Mutating a minibinder against a TonB-like protein

The target is a TonB-like protein from Gallaecimonas pentaromativorans.

Target sequence: MKRILLPALLALAGCSEQPEPQACQGLAACAAQMQQRVVSHADWVCHPELAQYLVVVTVRLDRQGQALGLGVSHSSGNSMVDNQSLEAVQQSLPLYEVSSLSDADFAEASEINFTFAGLDR

Starting binder sequence: NKLVIEKVEGPPNSGFYLFDMKKGKIYYMPFTMSTSEGVYRFSISEENGDLDLEKLEEFEEKMKEHFGEDDEELREFLRKLREQFEKLLELQ

In silico complex, binder last:
């Protein structure tokens, strides 16, 4: 009897598709790419019962996109929302896109505020 | 500013998201909405600008142009979006 081995595929659950890492050019394109990856880990924003919450997570970055500092700078008032938003940014590290920026653009992107606001739909 | 609308595959992402950079503000506000024709992603981007009600109203008008002013699902989405946007403005 032949054994059929099914590959174990980890389901990457999220509200959006995870894009493949790509080189980006310019601050706006790199910001969009970083945001899309961070958002892919922010499951709570898709849940209708959490739609009233807003949280800000602030990260400071080195030139390689590693976090020099990371924290919730504005609490939603819900610890699960705050923690899951913090984890979404942590799971996106390193934010390697910043390494492709000019020195002037990196100076602007070296500290980023990620605002997450739930909307049902 | 720059508005982009594109059809995408996958579940909608209905969150309101903003980058705010240390030396200059970068606004990138992607939204998704399910329609009978599929899932659409919308985004507005702006560099070196303040986020204010004028920017939101411009976005709302472009959404209405795309889907039609009488779309009831769009009206409800824009109402919810405005509520969250007003919270963001209070933080600024």
């Amino acid at each position: 009897m032949k054994r059929i081995l099914l590959p174990a595929l980890l389901a990457l659950a999220g509200c959006s598709e995870q894009p493949e890492p790509q080189a980006c050019q310019g601050l706006a394109a790199c910001a969009a790419q970083m945001q899309q990856r961070v958002v892919s880990h922010a499951d709570w924003v898709c849940h209708p019962e959490l739609a009233q919450y807003l949280v800000v997570v602030t990260v400071r970055l080195d030139r390689q996109g590693q976090a020099l500092g990371l924290g919730v700078s504005h609490s939603s008032g819900n610890s699960m929302v705050d923690n899951q938003s913090l984890e979404a940014v942590q799971q996106s590290l390193p934010l390697y896109e910043v390494s492709s920026l000019s020195d002037a653009d990196f100076a602007e992107a070296s500290e980023i505020n990620f605002t997450f606001a739930g909307l049902d739909r | 500013n720059k508005l982009v609308i594109e059809k995408v595959e996958g579940p909608p992402n209905s969150g309101f998201y903003l980058f705010d950079m240390k030396k200059g503000k970068i606004y990138y506000m992607p939204f998704t909405m399910s329609t009978s024709e599929g899932v659409y992603r919308f985004s507005i981007s702006e560099e070196n600008g303040d986020l204010d009600l004028e920017k939101l109203e411009e976005f709302e008008e472009k959404m209405k142009e795309h889907f039609g002013e009488d779309d009831e699902e769009l009206r409800e989405f824009l109402r919810k979006l405005r509520e969250q946007f007003e919270k963001l403005l209070e933080l600024q």

Every structure and outcome here is a computed prediction, not a laboratory measurement.

With K80->Y/K87->L, the first candidate is expected to bind far less tightly than the starting design. In the binder's second helix, K80 originally forms a salt bridge with target D120, and K87 hydrogen-bonds to the backbone of target Q52. Without these lysines, the binder has no reliable placement, though either mutation could be responsible. The starting design remains the parent, the best design so far on which each candidate is built.

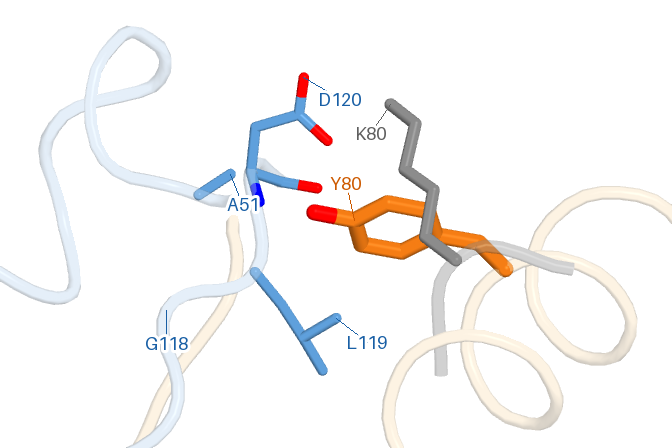
K80->Y is overlaid on the parent's pose near target A51, G118, L119 and D120, with the old side chain gray, the new one orange and target residues blue. In every panel, a dashed line is a polar contact in that particular model; the text counts only contacts that most of the models share.

The L18->S/E73->Q/K87->V candidate's engagement with the target likely remains steady. Binder S18 keeps the backbone hydrogen bond to target T115 and adds another bond to it, while position 73 has no consistent contact before or after. V87 trades the bond to target Q52 for packing against L54 and H74. The binder shifts, losing some packing on target A117, L119 and D120, so gains and losses may cancel. The parent stays, but K87 looks replaceable.

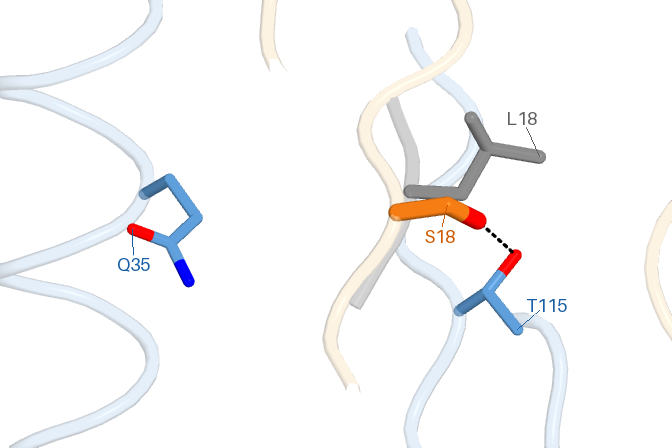
Binder L18->S is shown with target Q35 and T115.

The L91->E candidate is predicted to be a much weaker binder than the parent. L91, near the end of the binder's second helix, rests against target H74, and with glutamate there no convincing complex forms. A negative charge probably suits this packing site poorly, since it is costly to pull away from water. Leucine is kept.

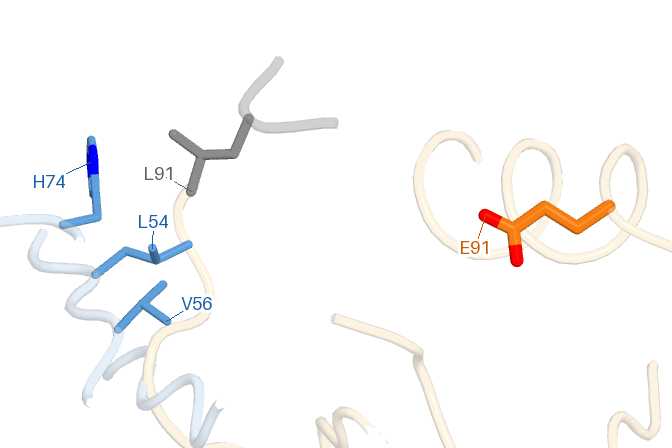
L91->E is overlaid on the parent's pose beside target L54, V56 and H74.

Swap in P30->D/L88->F and the design ends up a stronger binder in the prediction. On the binder's third strand, P30 only packs against target Q35, whereas D30 hydrogen-bonds to it. In the second helix, L88 grazes target L54 and T115, while the larger F88 settles against T115. Binder M21 loses its contact with target I112. Either mutation could explain the gain, and both pass into the new parent.

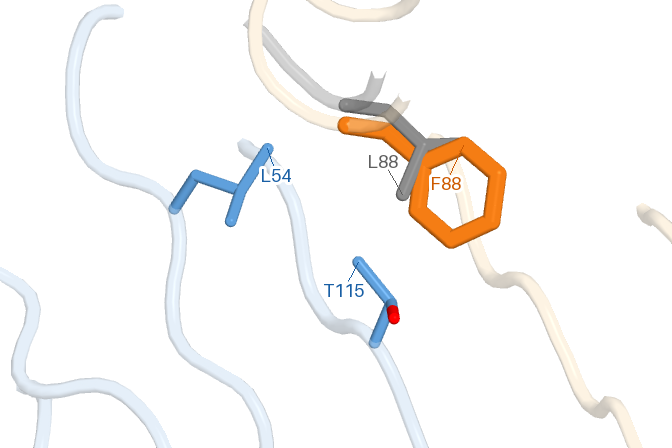
Binder L88->F is shown with target L54 and T115.

Following S14->V/D20->I/K80->Y, the modelled complex shows severely impaired binding. In the parent, binder loop residue S14 lies against target R121, D20 hydrogen-bonds to target N113, and K80 pairs with target D120. All become more hydrophobic, and the candidate finds no dependable pose. The recurrence of K80->Y casts suspicion on the lost salt bridge without isolating it. None is kept.

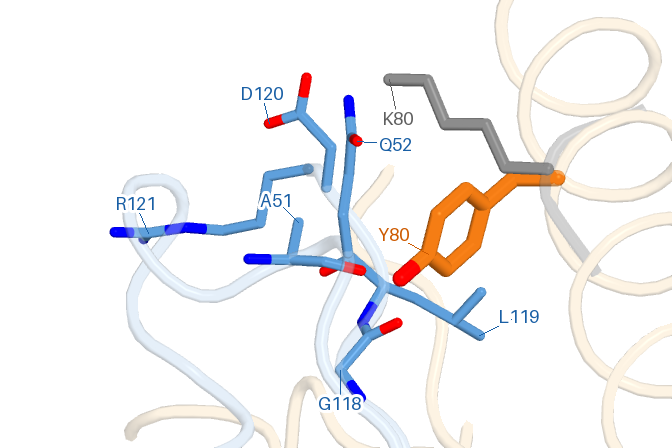
K80->Y is overlaid on the parent's pose near target A51, Q52 and G118 through R121.

If F88->T is introduced, the predicted verdict for binding is essentially no change. Binder T88 only brushes target L54 and T115, and contacts elsewhere with target Y53, D120 and R121 drop away. The aromatic ring thus seems dispensable, which hints that P30->D mattered more in the earlier gain. The parent keeps F88.

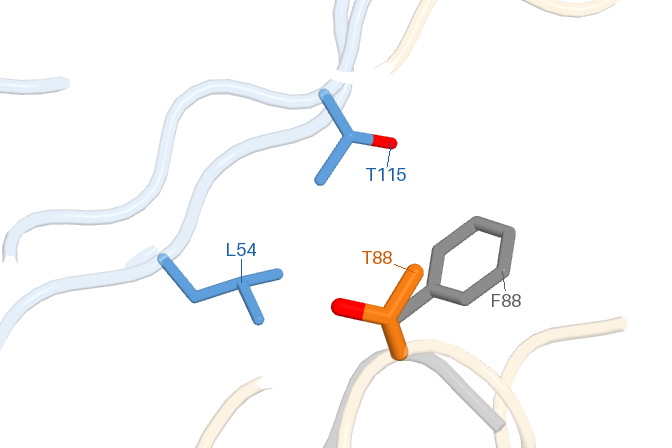
Binder F88->T is shown beside target L54 and T115.

With L18->E/E47->L/L81->R, the binder is expected to bind far less tightly. The parent's L18 pairs its backbone with target T115 and packs against it, loop residue E47 hydrogen-bonds to the backbone of target A28, and L81 skims target L119. The candidate cannot be placed with confidence. Charging two leucine sites may disturb packing, though losing the E47 bond could also matter. The parent stands.

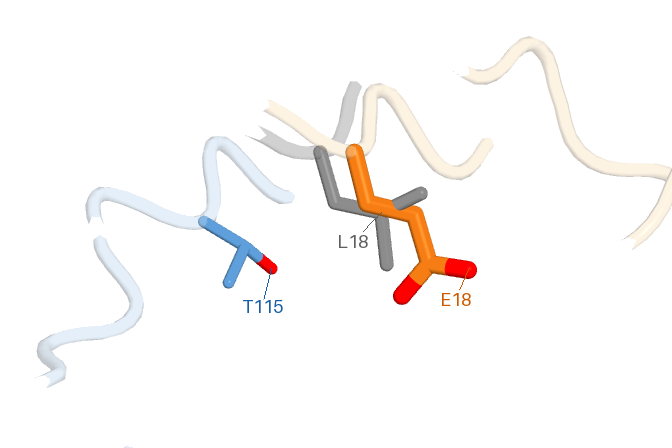
Binder L18->E is shown next to target T115.

The F19->I/R41->L/E47->D candidate's engagement with the target likely fades sharply. On the binder's second strand, F19 nestles between the target's helix, at A31 and Q35, and its strand, at I112 and F114. Isoleucine may fill that space poorly, and the shorter D47 may not reach target A28. Binder R41 has only a glancing contact with target Q36 to lose. No clear pose emerges to separate these effects, and all are dropped.

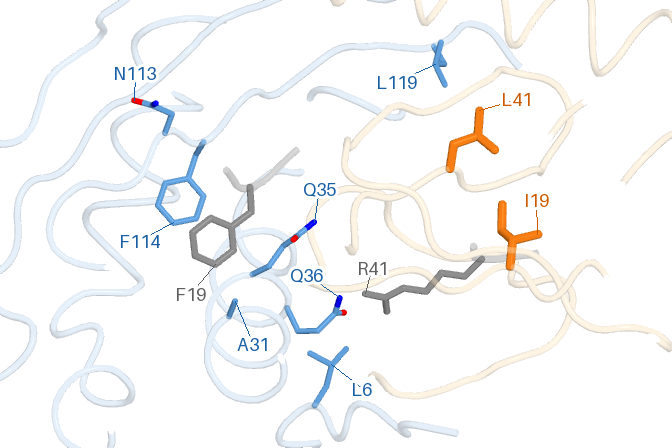
F19->I/R41->L is overlaid on the parent's pose among target residues including A31, Q35, Q36 and F114.

The R41->G candidate is a far weaker binder than the parent, according to the prediction. The light touch between R41, on the binder's fourth strand, and target Q36 does not explain why the binder loses its defined position. Arginine may support the binder's own sheet or its charge balance, so its removal could have hurt the previous candidate too. R41 stays.

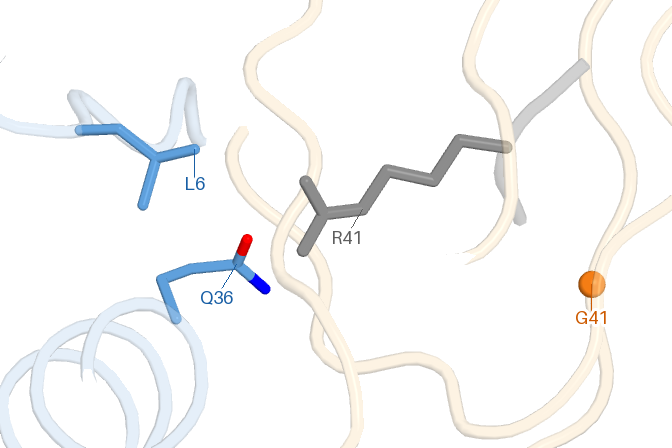
R41->G is overlaid on the parent's pose near target L6 and Q36.

Swap in K2->V/F16->Y and the design ends up a much weaker predicted binder. Binder K2 has no lasting target contact, while F16 pairs its backbone with target A117 and packs against A117 and L119. The candidate has no settled pose. Tyrosine's extra hydroxyl may fit badly here, but an effect of V2 on the binder's first strand cannot be excluded. Neither is kept.

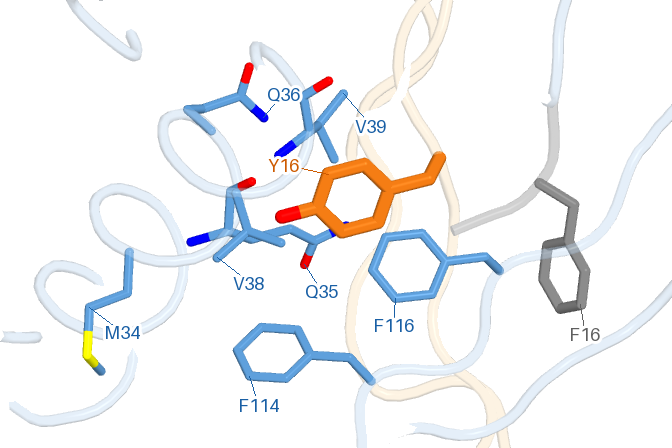
F16->Y is overlaid on the parent's pose, with target residues including Q35, V39, F114 and F116.

Following M21->K/Y28->N, the computed complex shows about the same binding. Binder M21 packs against target L27, E108 and A109, whereas K21 merely grazes target N113. On the binder's third strand, N28 holds on to target A32 but gives up the tyrosine's contact with Q35. These particular packing contacts appear expendable, and the parent is unchanged.

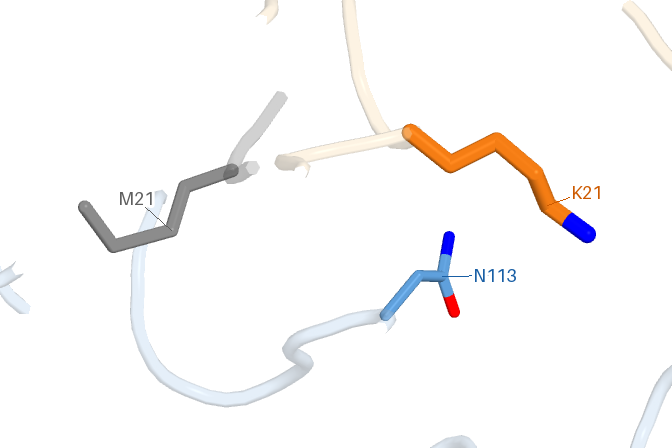
M21->K is shown near target N113, with the parent overlaid on the new pose.

If Y17->L/L91->H is introduced, the expected verdict for binding is impairment. Binder Y17 covers the hydrophobic target residues V39, V45 and F116. L17 retains V39 and F116 but touches target Q35 and V38 in place of V45, while binder H91 still meets target H74. New hydrogen bonds reach the backbone of target V45 and C46, and binder Q84 stops packing on target A117. The smaller side chain at 17 or the more polar one at 91 may be the cost, and the parent stays.

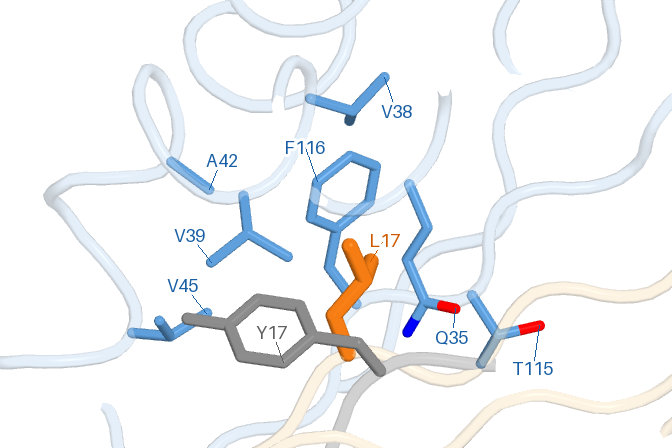
Binder Y17->L is shown among target residues including Q35, V38, V39, V45 and F116.

With F19->Y/K80->M, the binder is expected to bind much less tightly. Tyrosine brings a hydroxyl to the largely nonpolar site around target A31, I112 and F114, and methionine cannot replace the lysine's salt bridge to target D120. Either could explain why no trustworthy pose appears, and both are discarded.

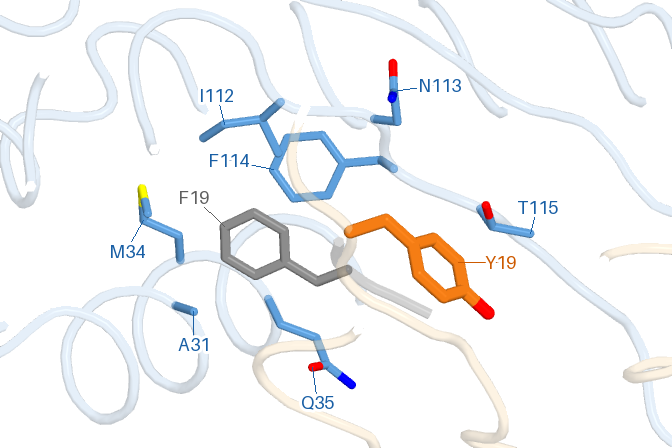
Binder F19->Y is shown with target A31, M34, Q35 and I112 through T115.

The F16->M/K22->E candidate's engagement with the target likely falls away steeply. The binder loses the ring that lies against target A117 and L119, and K22, which rests on target E108, becomes an acid that could repel it. The binder's placement turns uncertain. Both candidates so far that alter F16 fare badly, but each carries another mutation. The parent is retained.

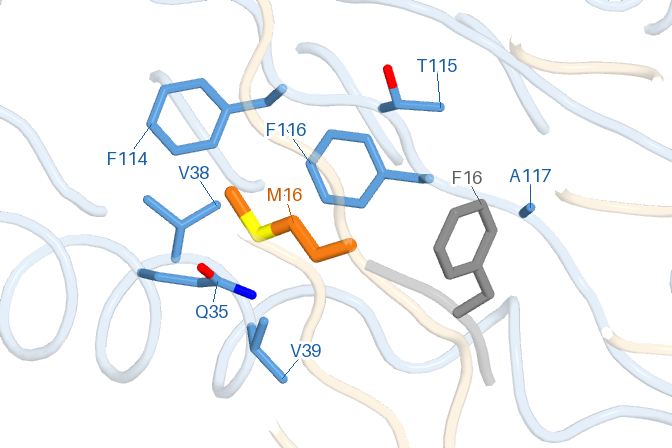
F16->M is overlaid on the parent's pose near target Q35, V38, V39 and F114 through A117.

The D30->E candidate is predicted to be a stronger binder than the parent. Binder E30 gives up the hydrogen bond to target Q35 and only skims Q35, Q36 and V39, so its own contacts do not explain the gain. Elsewhere, the binder's F19 backbone bonds to target Q35, D20 packs against target N113 and Y27 bonds to target E108, while P12 and Q84 lose contacts. Glutamate generally suits a strand better than aspartate or proline, which may help the sheet settle. E30 joins the parent.

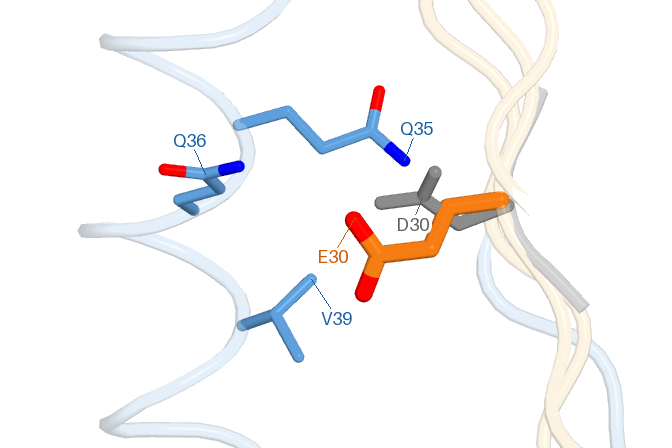
Binder D30->E is shown with target Q35, Q36 and V39.

Swap in D20->W/Q84->K/F88->N and the design ends up a stronger binder, as modelled. Binder W20 preserves the backbone pairing with target N113, extends its packing to V56 and hydrogen-bonds to T115. Binder K84 keeps a bond to the backbone of target G118, adds one to that of A51, and packs on A117 in place of L119. Binder N88 both touches and hydrogen-bonds to target T115. This mix of packing and polar groups plausibly suits a partly polar surface, though no single mutation can take the credit. All enter the new parent.

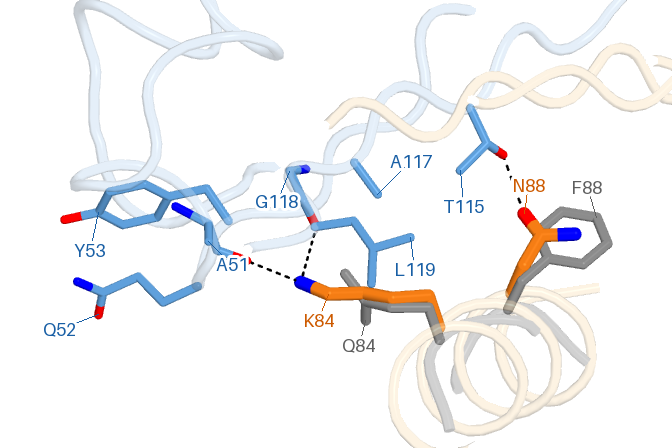
Binder Q84->K/F88->N is shown with target residues including A51, T115, A117, G118 and L119.

Following M21->A, the predicted complex shows greatly impaired binding. The parent's M21 lies against target E108 and A109, and trimming it to a methyl group leaves no credible pose. Since lysine is tolerated here in an earlier candidate without those contacts, the position may need side-chain bulk more than methionine itself. M21 stays.

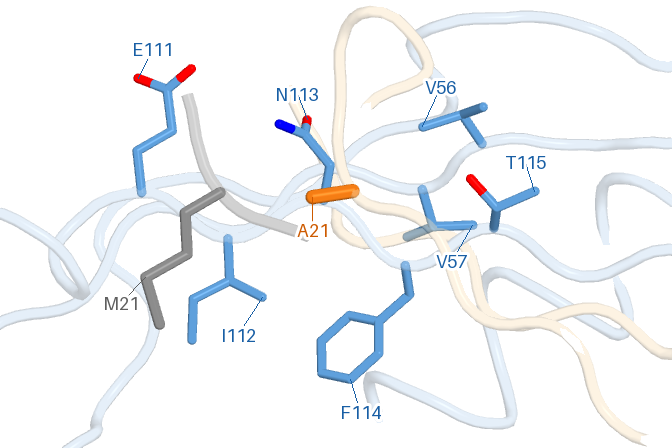
M21->A is overlaid on the parent's pose near target V56, V57 and E111 through T115.

If N13->V/M21->I/K80->R is introduced, the computed verdict for binding is no real change. In a binder loop, V13 keeps the contact with target C46 and adds P48. Binder I21 holds target E108 and exchanges A109 for I112, while R80 preserves the salt bridge to target D120. This fits a need for bulk at 21 and positive charge at 80, but the mutations are not carried forward.

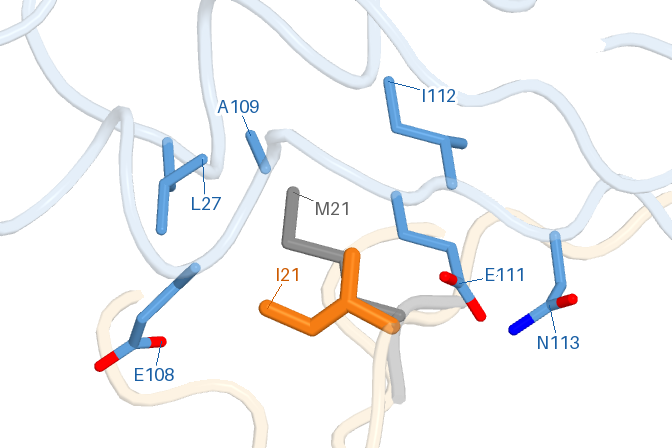
Binder M21->I is shown with target residues including L27, E108, A109 and I112.

The best design overall is therefore the parent produced by D20->W/Q84->K/F88->N. It differs from the start by D20->W/P30->E/Q84->K/L88->N and is predicted to bind far better, with a confidently modelled interface.

Final binder sequence: NKLVIEKVEGPPNSGFYLFWMKKGKIYYMEFTMSTSEGVYRFSISEENGDLDLEKLEEFEEKMKEHFGEDDEELREFLRKLREKFEKNLELQ

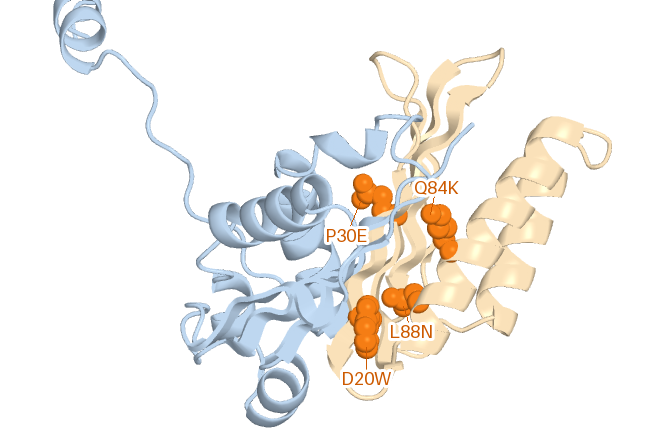
The final complex is shown with the target pale blue, the binder pale orange and the side chains that differ from the start as orange spheres.

The predictions favor a binder whose second strand runs along the target's, with the backbones of binder positions 16, 18 and 20 bonding to target A117, T115 and N113. Aromatic side chains flank this pairing: F16 against target L119, Y17 over target V39, V45 and F116, and F19 between the target's helix and strand. They look worth keeping, although each is only mutated alongside other positions. Tryptophan at 20, lysine at 84 and asparagine at 88 are favored as a set, and glutamate is preferred to aspartate at 30.

Along the binder's second helix, the predictions favor a positive side chain at 80 facing target D120 and a leucine at 91 against target H74, while positions 87 and 88 accept more variety. The clearest things to avoid are glutamate at binder position 91, alanine at 21 and glycine at 41. Each alone is enough to undo the predicted complex, even though R41 hardly reaches the target.